Binder Substitutions on a Stress-Response A/B Barrel Domain

The target is a stress-response A/B barrel domain-containing protein from flowering plants (Mesangiospermae); the chain used here may be one domain of it. The binder is a minibinder, a small helical protein of 66 residues. Every structure and every outcome below was computed: no measured affinity supports them, and whether any of these designs binds in reality is unknown.

Target sequence: MEFKHLCLVRFKEGVVVEDIIEELTKLAAELDTVKFFGWGKDVLNQEALTQGFTHVFSMSFASAEDLAAYMGHEKHSAFAATFMAVLDKVVVLDFPFVVAKPAPSPEAA

Starting binder sequence: GLTGAQIREIMLSQPFFPKLSDRMKRIYRSYIDNLIKNAPKMSDENVEFMMARGIARFKPVVELNQ

A model of the two together, with the target as the first chain:
């Protein structure tokens, strides 16, 4: 069972977003609890549709307990304090992830 | 703003805390200690957000069809 952490944000003006993303990428690579990390920038650019959010960050864990372990890690907590300080808006969703249509197996091809 | 003592009291007084496994109690205490350590460089709003996030994450999930 995969457990997902999804974070939608809008960064404050003047933030060097690439530096923040680089820092988060390093953190994700250092912590074995993080099974997947990916991010994206919104391309719709329509405030009525996006509600002002500009970026999405996605992490996957083997369990809710592994997400909790990630949250309790000193390196995560130090990063989170920095991250929260540069945001205008944030939404966090954590949920067990259900695969309804699995990806095709590469070995079957 | 909330003091370190207030943060600890609020988070450790949660009804779910005694129900956590020993491992989860240790991780939850670590989250609290880290939040208190980092709080001086955070806004009051962000401290309260991170406290609520910790409470929500460690609270056991209730099965919807029970």
């Amino acid at each position: 069972m995969e457990f997902k952490h999804l974070c939608l944000v809008r960064f404050k003006e003047g933030v060097v977003v690439e530096d923040i993303i680089e820092e988060l990428t390093k953190l994700a690579a250092e912590l074995d609890t993080v099974k997947f990390f990916g991010w994206g920038k919104d391309v719709l650019n329509q405030e009525a549709l996006t509600q002002g959010f500009t970026h999405v960050f996605s992490m996957s864990f083997a369990s809710a307990e592994d997400l909790a372990a990630y949250m309790g890690h000193e390196k995560h907590s130090a990063f989170a304090a920095t991250f929260m300080a540069v945001l205008d808006k944030v939404v966090v969703l954590d949920f067990p992830f259900v695969v309804a249509k699995p990806a095709p197996s590469p070995e079957a091809a | 703003g909330l003091t370190g003592a207030q943060i600890r009291e609020i988070m450790l007084s949660q009804p779910f805390f005694p129900k956590l496994s020993d491992r989860m109690k240790r991780i939850y205490r670590s989250y609290i200690d880290n939040l208190i350590k980092n709080a001086p460089k955070m806004s009051d709003e962000n401290v309260e957000f991170m406290m609520a996030r910790g409470i929500a994450r460690f609270k056991p999930v209730v099965e919807l069809n029970q």

The site on the target combines helical residues from Ala64 to Ala85 with strand residues Phe3, His5, Val90, Val92 and Asp94. Much of it is nonpolar: Phe3, Leu67, Met71, Met84, the two valines and several alanines. Polar and charged groups are set among these, notably Glu65, Glu74, Ser77 and Asp94.

The binder meets this surface with its second and third helices. In the starting model, helix 2 placed Met24 on target Glu65 and Ile27 on Ala69, while the side chains of Ser30 and Asn34 hydrogen-bonded to the backbone of Gly72. Asn34 also bonded to Ser77, and Lys37 formed a salt bridge with Glu74. On helix 3, Asn46, Phe49 and Met50 lay against Met84, Arg53 against Met71, and Phe58 against Ala68. Arg57 formed a salt bridge with Asp94.

1. The first trial made the substitution Arg53Tyr, in helix 3 of the binder. Predicted affinity was higher, and the design became the current lead. Arg53 had rested on target Met71. Tyr53 kept that contact, added Val92 and Asp94, and hydrogen-bonded to His5 and Asp94. Binder Arg57 lost its contact with Met71. A likely reason for the gain is that an uncharged, largely nonpolar side chain suits Met71 and Val92 better than a charged one.

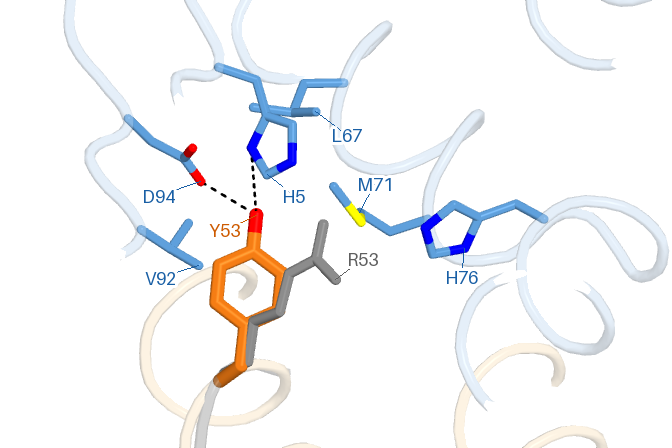
Arg53Tyr, with the old side chain in gray, the new one in orange and target residues including His5, Met71, Val92 and Asp94 in blue. In every panel, a dashed line is a polar contact in that particular model; a bond that most other predictions lack is treated as absent in the text.

2. Met50Glu/Arg57Phe changed two helix 3 positions together. The modelled interface improved again, and this pair was carried forward. Residue 50 made only slight contact with target Ala80 and Met84, before and after. Arg57 had touched Phe3 and Leu67 and paired with Asp94. Phe57 gave up the salt bridge but lay against Phe3, Ala64, Leu67, Ala68, Met71 and Asp94. The nonpolar ring probably suits this mostly nonpolar patch, though the pair alone cannot assign the credit.

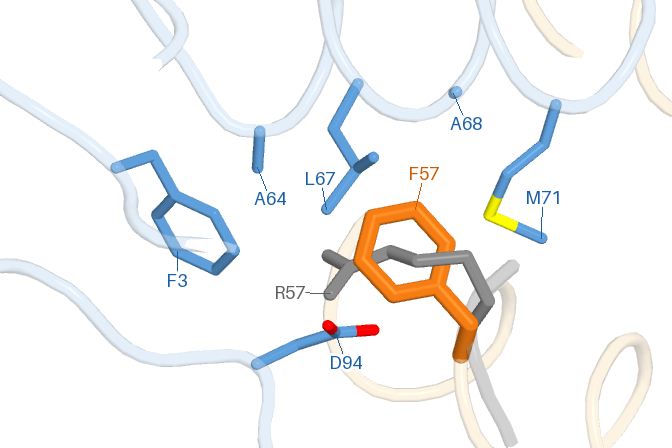
Arg57Phe beside target residues Phe3, Ala64, Leu67, Ala68, Met71 and Asp94.

3. Pro60Ala/Val61Ile altered neighboring residues toward the end of helix 3. The calculation favored the pair, which became the current lead. Neither original residue held a steady contact with the target, and Ala60 made none either. Ile61, however, reached target Ala64, while binder Phe58 lost its contact with Met71. The larger nonpolar side chain at 61 may have helped by covering Ala64, but the two changes were not separated.

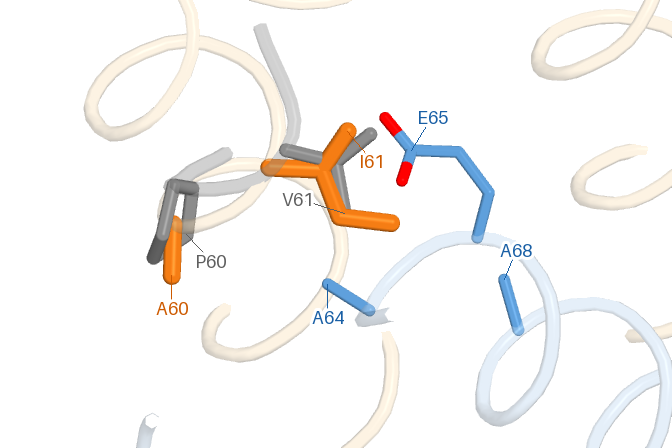
Pro60Ala and Val61Ile near target residues Ala64, Glu65 and Ala68.

4. Asn34Tyr/Lys37Gly modified the polar stretch of helix 2. Computed binding went down, and the lead stayed as it was. The side chain of Asn34 had hydrogen-bonded to the Gly72 backbone and to Ser77; Tyr34 made neither bond, resting instead on Ser77 and Ala80. Gly37 could not replace the salt bridge between Lys37 and target Glu74. Tyr53 also lost its bond to His5. Loss of charge pairing and polar contacts is a plausible cause, with no way to divide the blame.

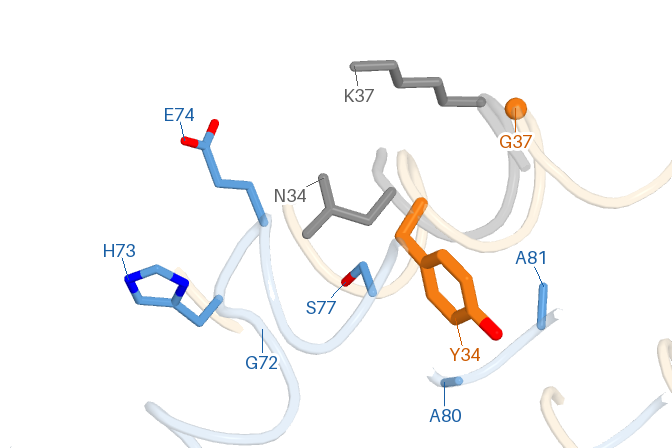
Asn34Tyr and Lys37Gly near target residues Gly72, His73, Glu74, Ser77, Ala80 and Ala81.

5. Ser30Ile was a single substitution in helix 2. It was expected to hurt binding, so the lead was retained. Ser30 had only grazed target Gly72, whereas Ile30 made fuller contact with it. Elsewhere, Tyr53 lost its hydrogen bond to His5. More contact at residue 30 therefore came with a poorer prediction, and the listed contacts do not clearly say why.

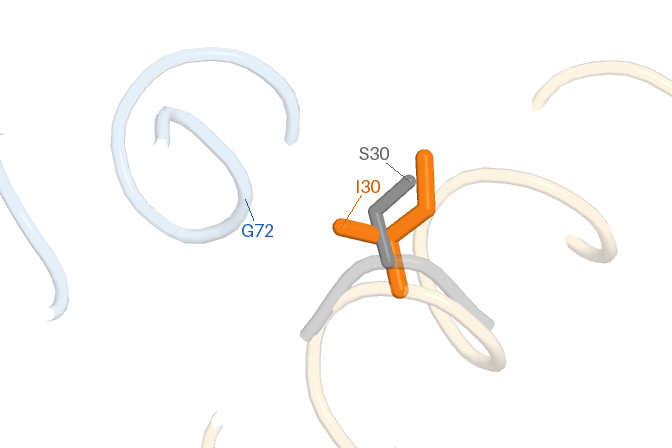
Ser30Ile beside target residue Gly72.

6. Phe57Tyr/Phe58Tyr added a hydroxyl group to each of two adjacent aromatic residues in helix 3. Predicted affinity was lower, and the lead was kept. Tyr57 preserved all the contacts of Phe57 and its side chain gained a hydrogen bond to the backbone of target Ala64. Tyr58 still lay on Ala68, with no polar partner there. Contacts from Met24 to Ala68, Phe49 to Val92 and Ile61 to Ala64 disappeared. An unpaired hydroxyl at 58 is one possible cost, but this pair could not test it separately.

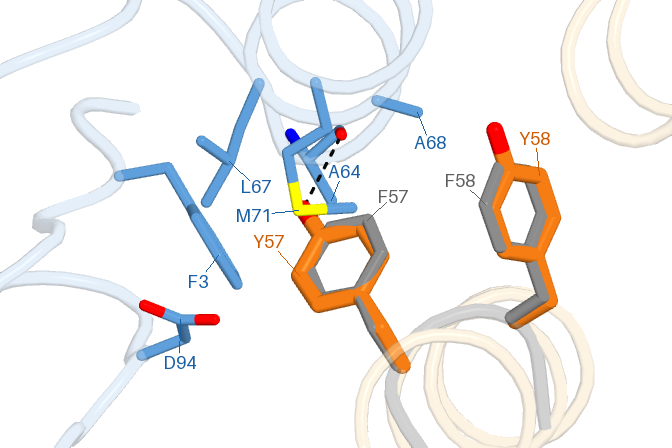
Phe57Tyr and Phe58Tyr near target residues Phe3, Ala64, Leu67, Ala68, Met71 and Asp94.

7. Ser30Lys/Ala52Gly changed one residue in each contacting helix. The prediction was essentially level with the current lead, which remained in place. Lys30, like Ser30, touched target Gly72 only lightly, and position 52 had no steady contact in either form. With so little altered at the interface, a flat result is unsurprising.

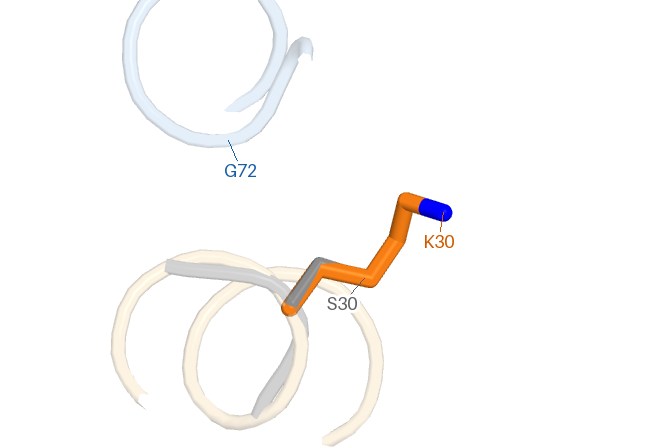
Ser30Lys beside target residue Gly72.

8. Met24Phe/Asn46His put aromatic side chains at two contact positions. The calculation disfavored the combination, and the lead was unchanged. Phe24 kept contact with target Glu65 and Ala68, and His46 stayed against Met84. Binder Arg23 even gained a salt bridge with Glu65. Against that, Phe57 lost Phe3 and Ala64, and Asn65 lost its hydrogen bond to Glu65. The weakened contacts around Phe57 may have contributed, but neither substitution can be singled out.

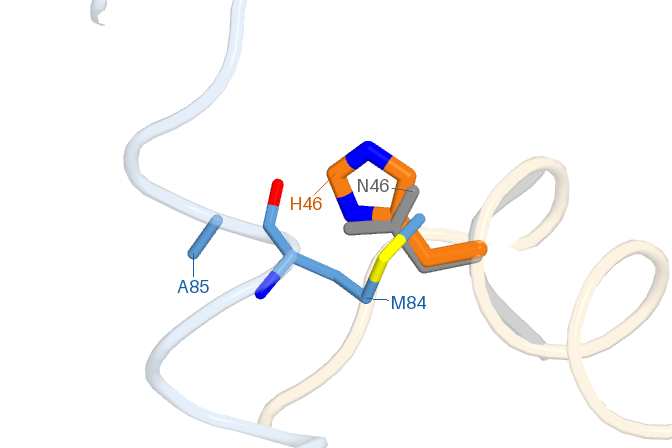
Asn46His near target residues Met84 and Ala85.

9. Tyr53Trp exchanged one aromatic residue for a larger one. Computed binding was about the same, so the lead stood. Trp53 kept Met71, Asp94 and the hydrogen bond to Asp94, and added Leu67; it lost Val92 and the bond to His5. Nearby, Arg23 gained a salt bridge with Asp66, while Met24 lost Ala68 and Phe57 lost Met71. Gains and losses appear to have offset one another, as both side chains offer a broad aromatic surface.

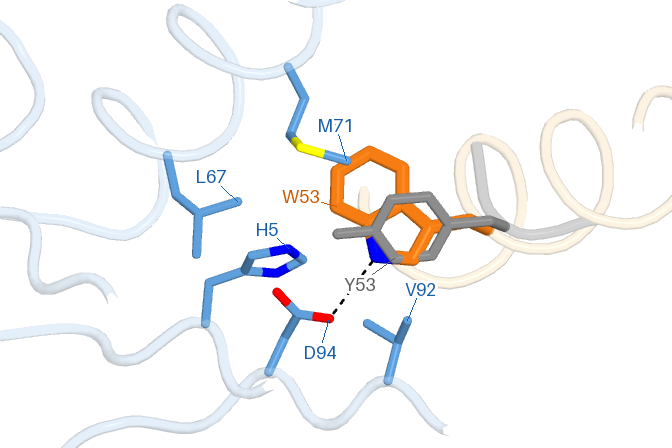
Tyr53Trp near target residues His5, Leu67, Met71, Val92 and Asp94.

10. Phe49Trp was a similar aromatic exchange, further up helix 3. It left the predicted affinity nearly unchanged, and the lead was not replaced. Both Phe49 and Trp49 lay against target Met84, Val90 and Val92. Either aromatic side chain seems able to cover this nonpolar group, and the extra size of tryptophan brought no new contact.

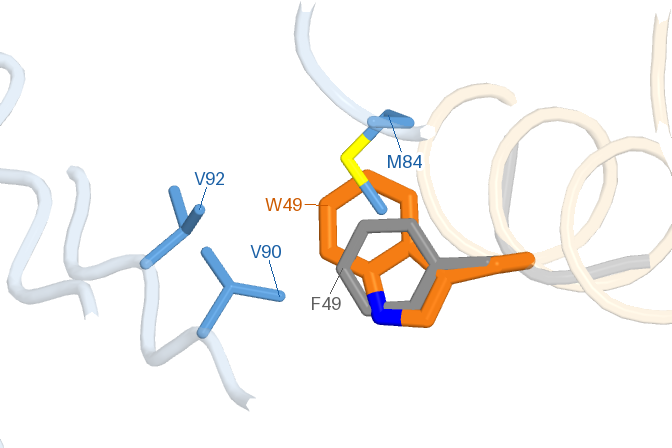
Phe49Trp against target residues Met84, Val90 and Val92.

11. Asn46Asp/Glu50Met changed charge at two helix 3 positions. No clear shift was predicted, and the lead held. Asp46 kept the contact of Asn46 with target Met84. Met50 settled more firmly on Met84 than Glu50 had, but the prediction did not rise with it. Both positions appear tolerant in this pairing, although opposing small effects could be hidden.

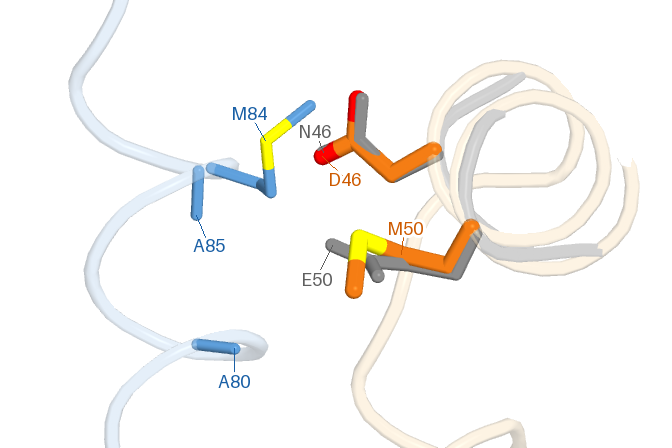
Asn46Asp and Glu50Met near target residues Ala80, Met84 and Ala85.

12. Met24Tyr/Glu50Phe introduced an aromatic residue on each contacting helix. The modelled interface was neither better nor worse by any clear margin, so the lead continued. Tyr24 kept target Glu65 and Ala68, and its side chain hydrogen-bonded to the Glu65 backbone. Phe50 contacted Ala80 and Met84, and Arg23 gained a salt bridge with Glu65. In exchange, Asn34 and Asn38 lost hydrogen bonds at Ser77, and Phe49 lost Val92. The new contacts were probably balanced by those losses.

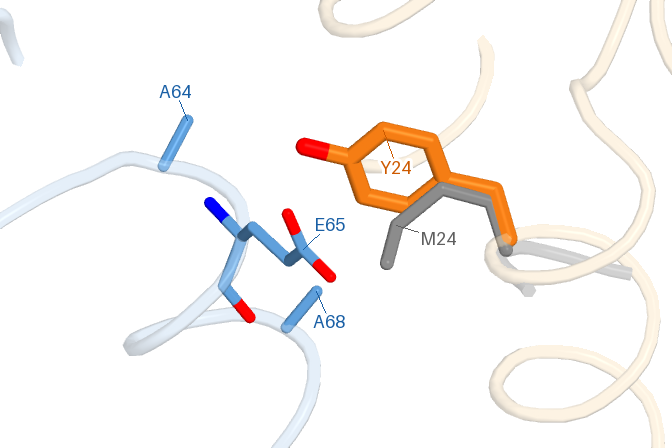
Met24Tyr near target residues Ala64, Glu65 and Ala68.

13. Phe57Tyr was tested alone. Predicted affinity was about equal to that of the current lead, which was kept. Tyr57 held every contact of Phe57 and its side chain gained a hydrogen bond to the Ala64 backbone. The aromatic ring, common to both, probably accounts for most of the fit. The result also bears on trial 6: the decline there is more likely to have come from Phe58Tyr, or from the two changes together, than from Phe57Tyr by itself.

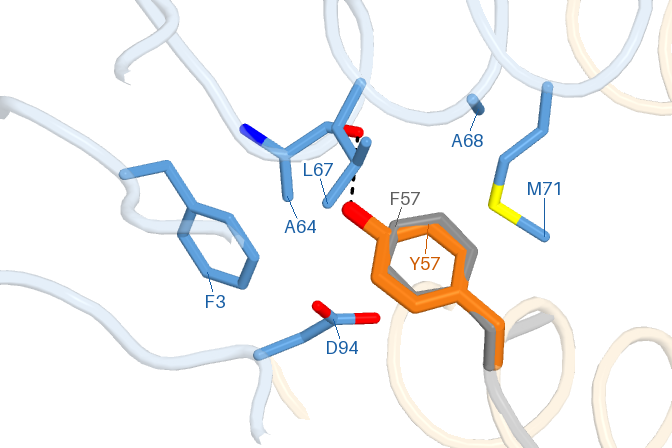
Phe57Tyr among target residues Phe3, Ala64, Leu67, Ala68, Met71 and Asp94.

14. Phe57Arg restored the starting residue at this position, within the current lead. It was predicted to weaken binding, and the lead was retained. Arg57 recovered the salt bridge with target Asp94 and kept Phe3, Leu67 and Met71, but lost Ala64 and Ala68. Met24 also lost Ala68. Here the position was isolated: one salt bridge seemingly did not repay placing a charged side chain on a largely nonpolar patch.

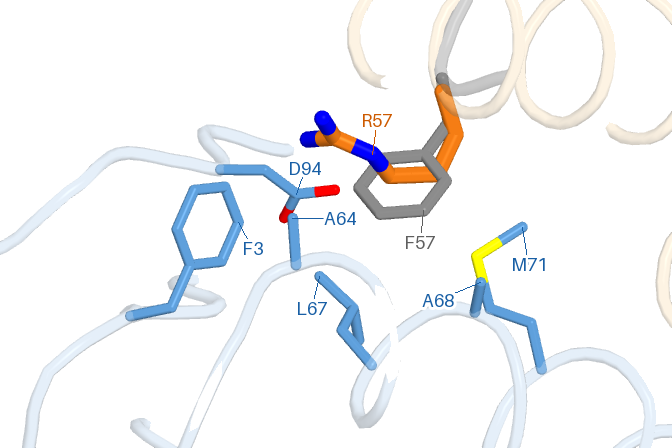
Phe57Arg among target residues Phe3, Ala64, Leu67, Ala68, Met71 and Asp94.

15. Phe57Val placed a much smaller nonpolar residue at the same site. Computed binding barely moved, and the lead remained. Val57 touched only Met71 of the six target residues that Phe57 had contacted. Met24, Phe49 and Leu64 each lost a contact too, while Arg23 gained a salt bridge with Asp66 and Ile61 reached Glu65. Nonpolar character may matter more here than size, but the contacts do not fully explain so small a change.

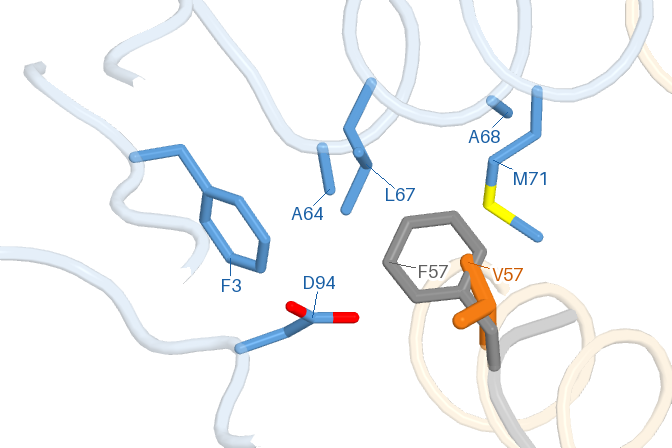
Phe57Val among target residues Phe3, Ala64, Leu67, Ala68, Met71 and Asp94.

16. Leu2Met/Asn46Asp joined a change in the binder's first loop to one in helix 3. The prediction was flat, and the lead was not displaced. Residue 2 had no steady contact with the target in either form, and Asp46 stayed against Met84 as Asn46 had. The conserved contacts fit the result.

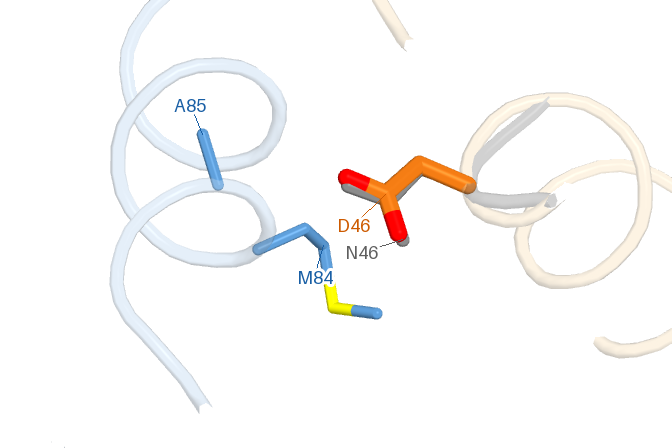
Asn46Asp near target residues Met84 and Ala85.

17. Ile27Gln/Leu64Phe changed a nonpolar residue on each contacting helix. Computed binding fell, and the lead was preserved. Gln27 still lay on target Ala68 and Ala69, but as a polar side chain on a nonpolar surface. Phe64 left Phe3 for Pro96, and Phe57 also lost Phe3. Asn34 lost its bond to Ser77, though Arg23 gained a salt bridge with Asp66. The poorer polarity match at 27 is a reasonable suspect, but Leu64Phe may share the responsibility.

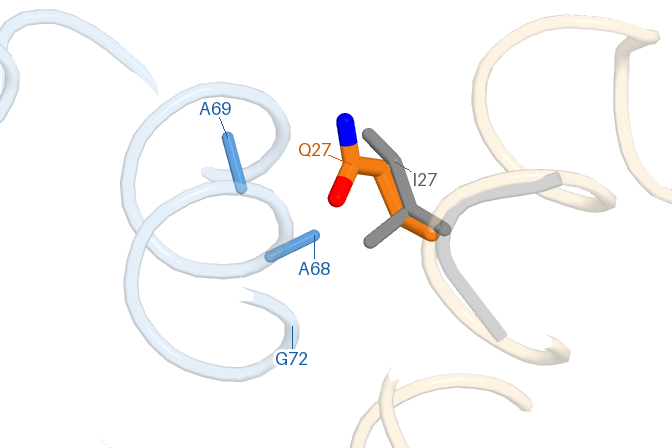
Ile27Gln near target residues Ala68, Ala69 and Gly72.

18. Met24His/Gly54Phe changed one residue in each contacting helix. The predicted loss was large, and the lead stayed. His24 kept Glu65 but lost Ala68. Gly54 had just touched Met71; Phe54 found no steady contact with the target at all. Phe57 lost Phe3 and Ala64, and Ile61 lost Ala64. A bulky residue in place of glycine may have disturbed the helix 3 contacts, but the pair leaves this unproven.

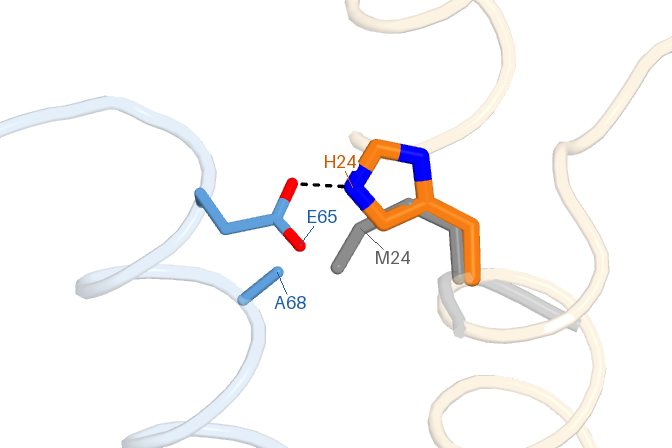
Met24His near target residues Glu65 and Ala68.

19. Tyr53Leu/Ile61Tyr shifted the aromatic residue from one helix 3 position to another. Predicted affinity stayed close to that of the lead, which was not replaced. Leu53 kept only target Val92, losing both hydrogen bonds. Tyr61 retained Ala64 and added contact and a hydrogen bond with Glu65. Met24, Asn34 and Asn65 each lost a contact, while Ser30 gained one with Gly72. The new polar contact at 61 may have offset the losses at 53.

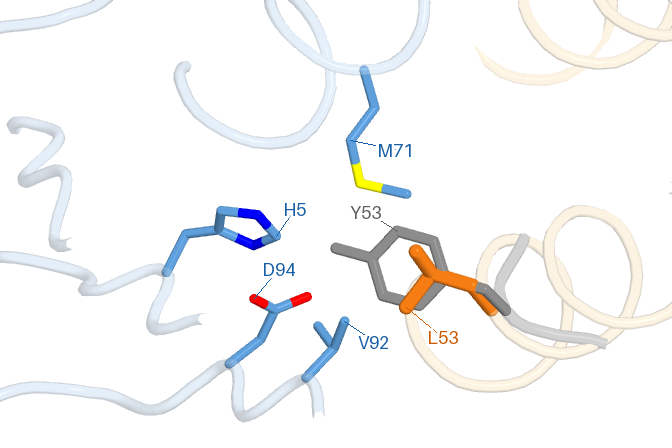
Tyr53Leu near target residues His5, Met71, Val92 and Asp94.

The best design overall was therefore the lead established in trial 3, carrying Met50Glu, Arg53Tyr, Arg57Phe, Pro60Ala and Val61Ile. Its predicted affinity is far higher than that of the starting design.

Final binder sequence: GLTGAQIREIMLSQPFFPKLSDRMKRIYRSYIDNLIKNAPKMSDENVEFEMAYGIAFFKAIVELNQ

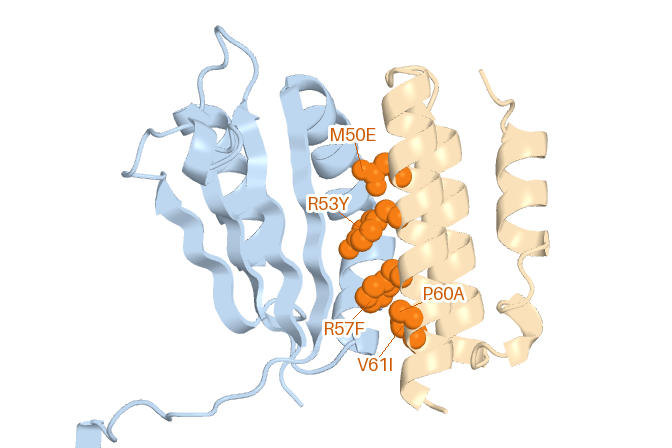
The whole final complex, with the target in pale blue, the binder in pale orange and the side chains that differ from the start as orange spheres.

What this target wants from a binder, as far as the predictions go, is a mainly nonpolar helix 3 with selected polar contacts from helix 2. Position 57 is the best tested. Phenylalanine, tyrosine and valine scored alike over the patch around Leu67 and Met71, while arginine was disfavored despite its salt bridge with Asp94. At 53, tyrosine was favored over arginine; tryptophan held level, as did leucine when paired with Tyr61. Position 49 accepts phenylalanine or tryptophan against Met84 and the valines. Isoleucine at 61 is a sensible choice beside Ala64, though its benefit was never separated from that of Pro60Ala.

On helix 2, the predictions favor keeping Asn34 for Gly72 and Ser77 and Lys37 for Glu74, although these two were only changed together. Isoleucine at 30 is best avoided, while serine serves well. Nonpolar Ile27 and Leu64 are also worth keeping, with the same caution about a joint test. Phe58 looks preferable to tyrosine, by inference from trials 6 and 13.

Positions 46 and 50 look more forgiving: aspartate at 46, and methionine or phenylalanine at 50, caused no clear change in the combinations tried. Position 24 is less settled, since tyrosine was tolerated in one pair while phenylalanine and histidine appeared in pairs that fared worse. Gly54 is prudently left small. Above all, an added contact or salt bridge did not reliably bring a better prediction; the character of the side chain and its effect on neighboring contacts deserve equal attention.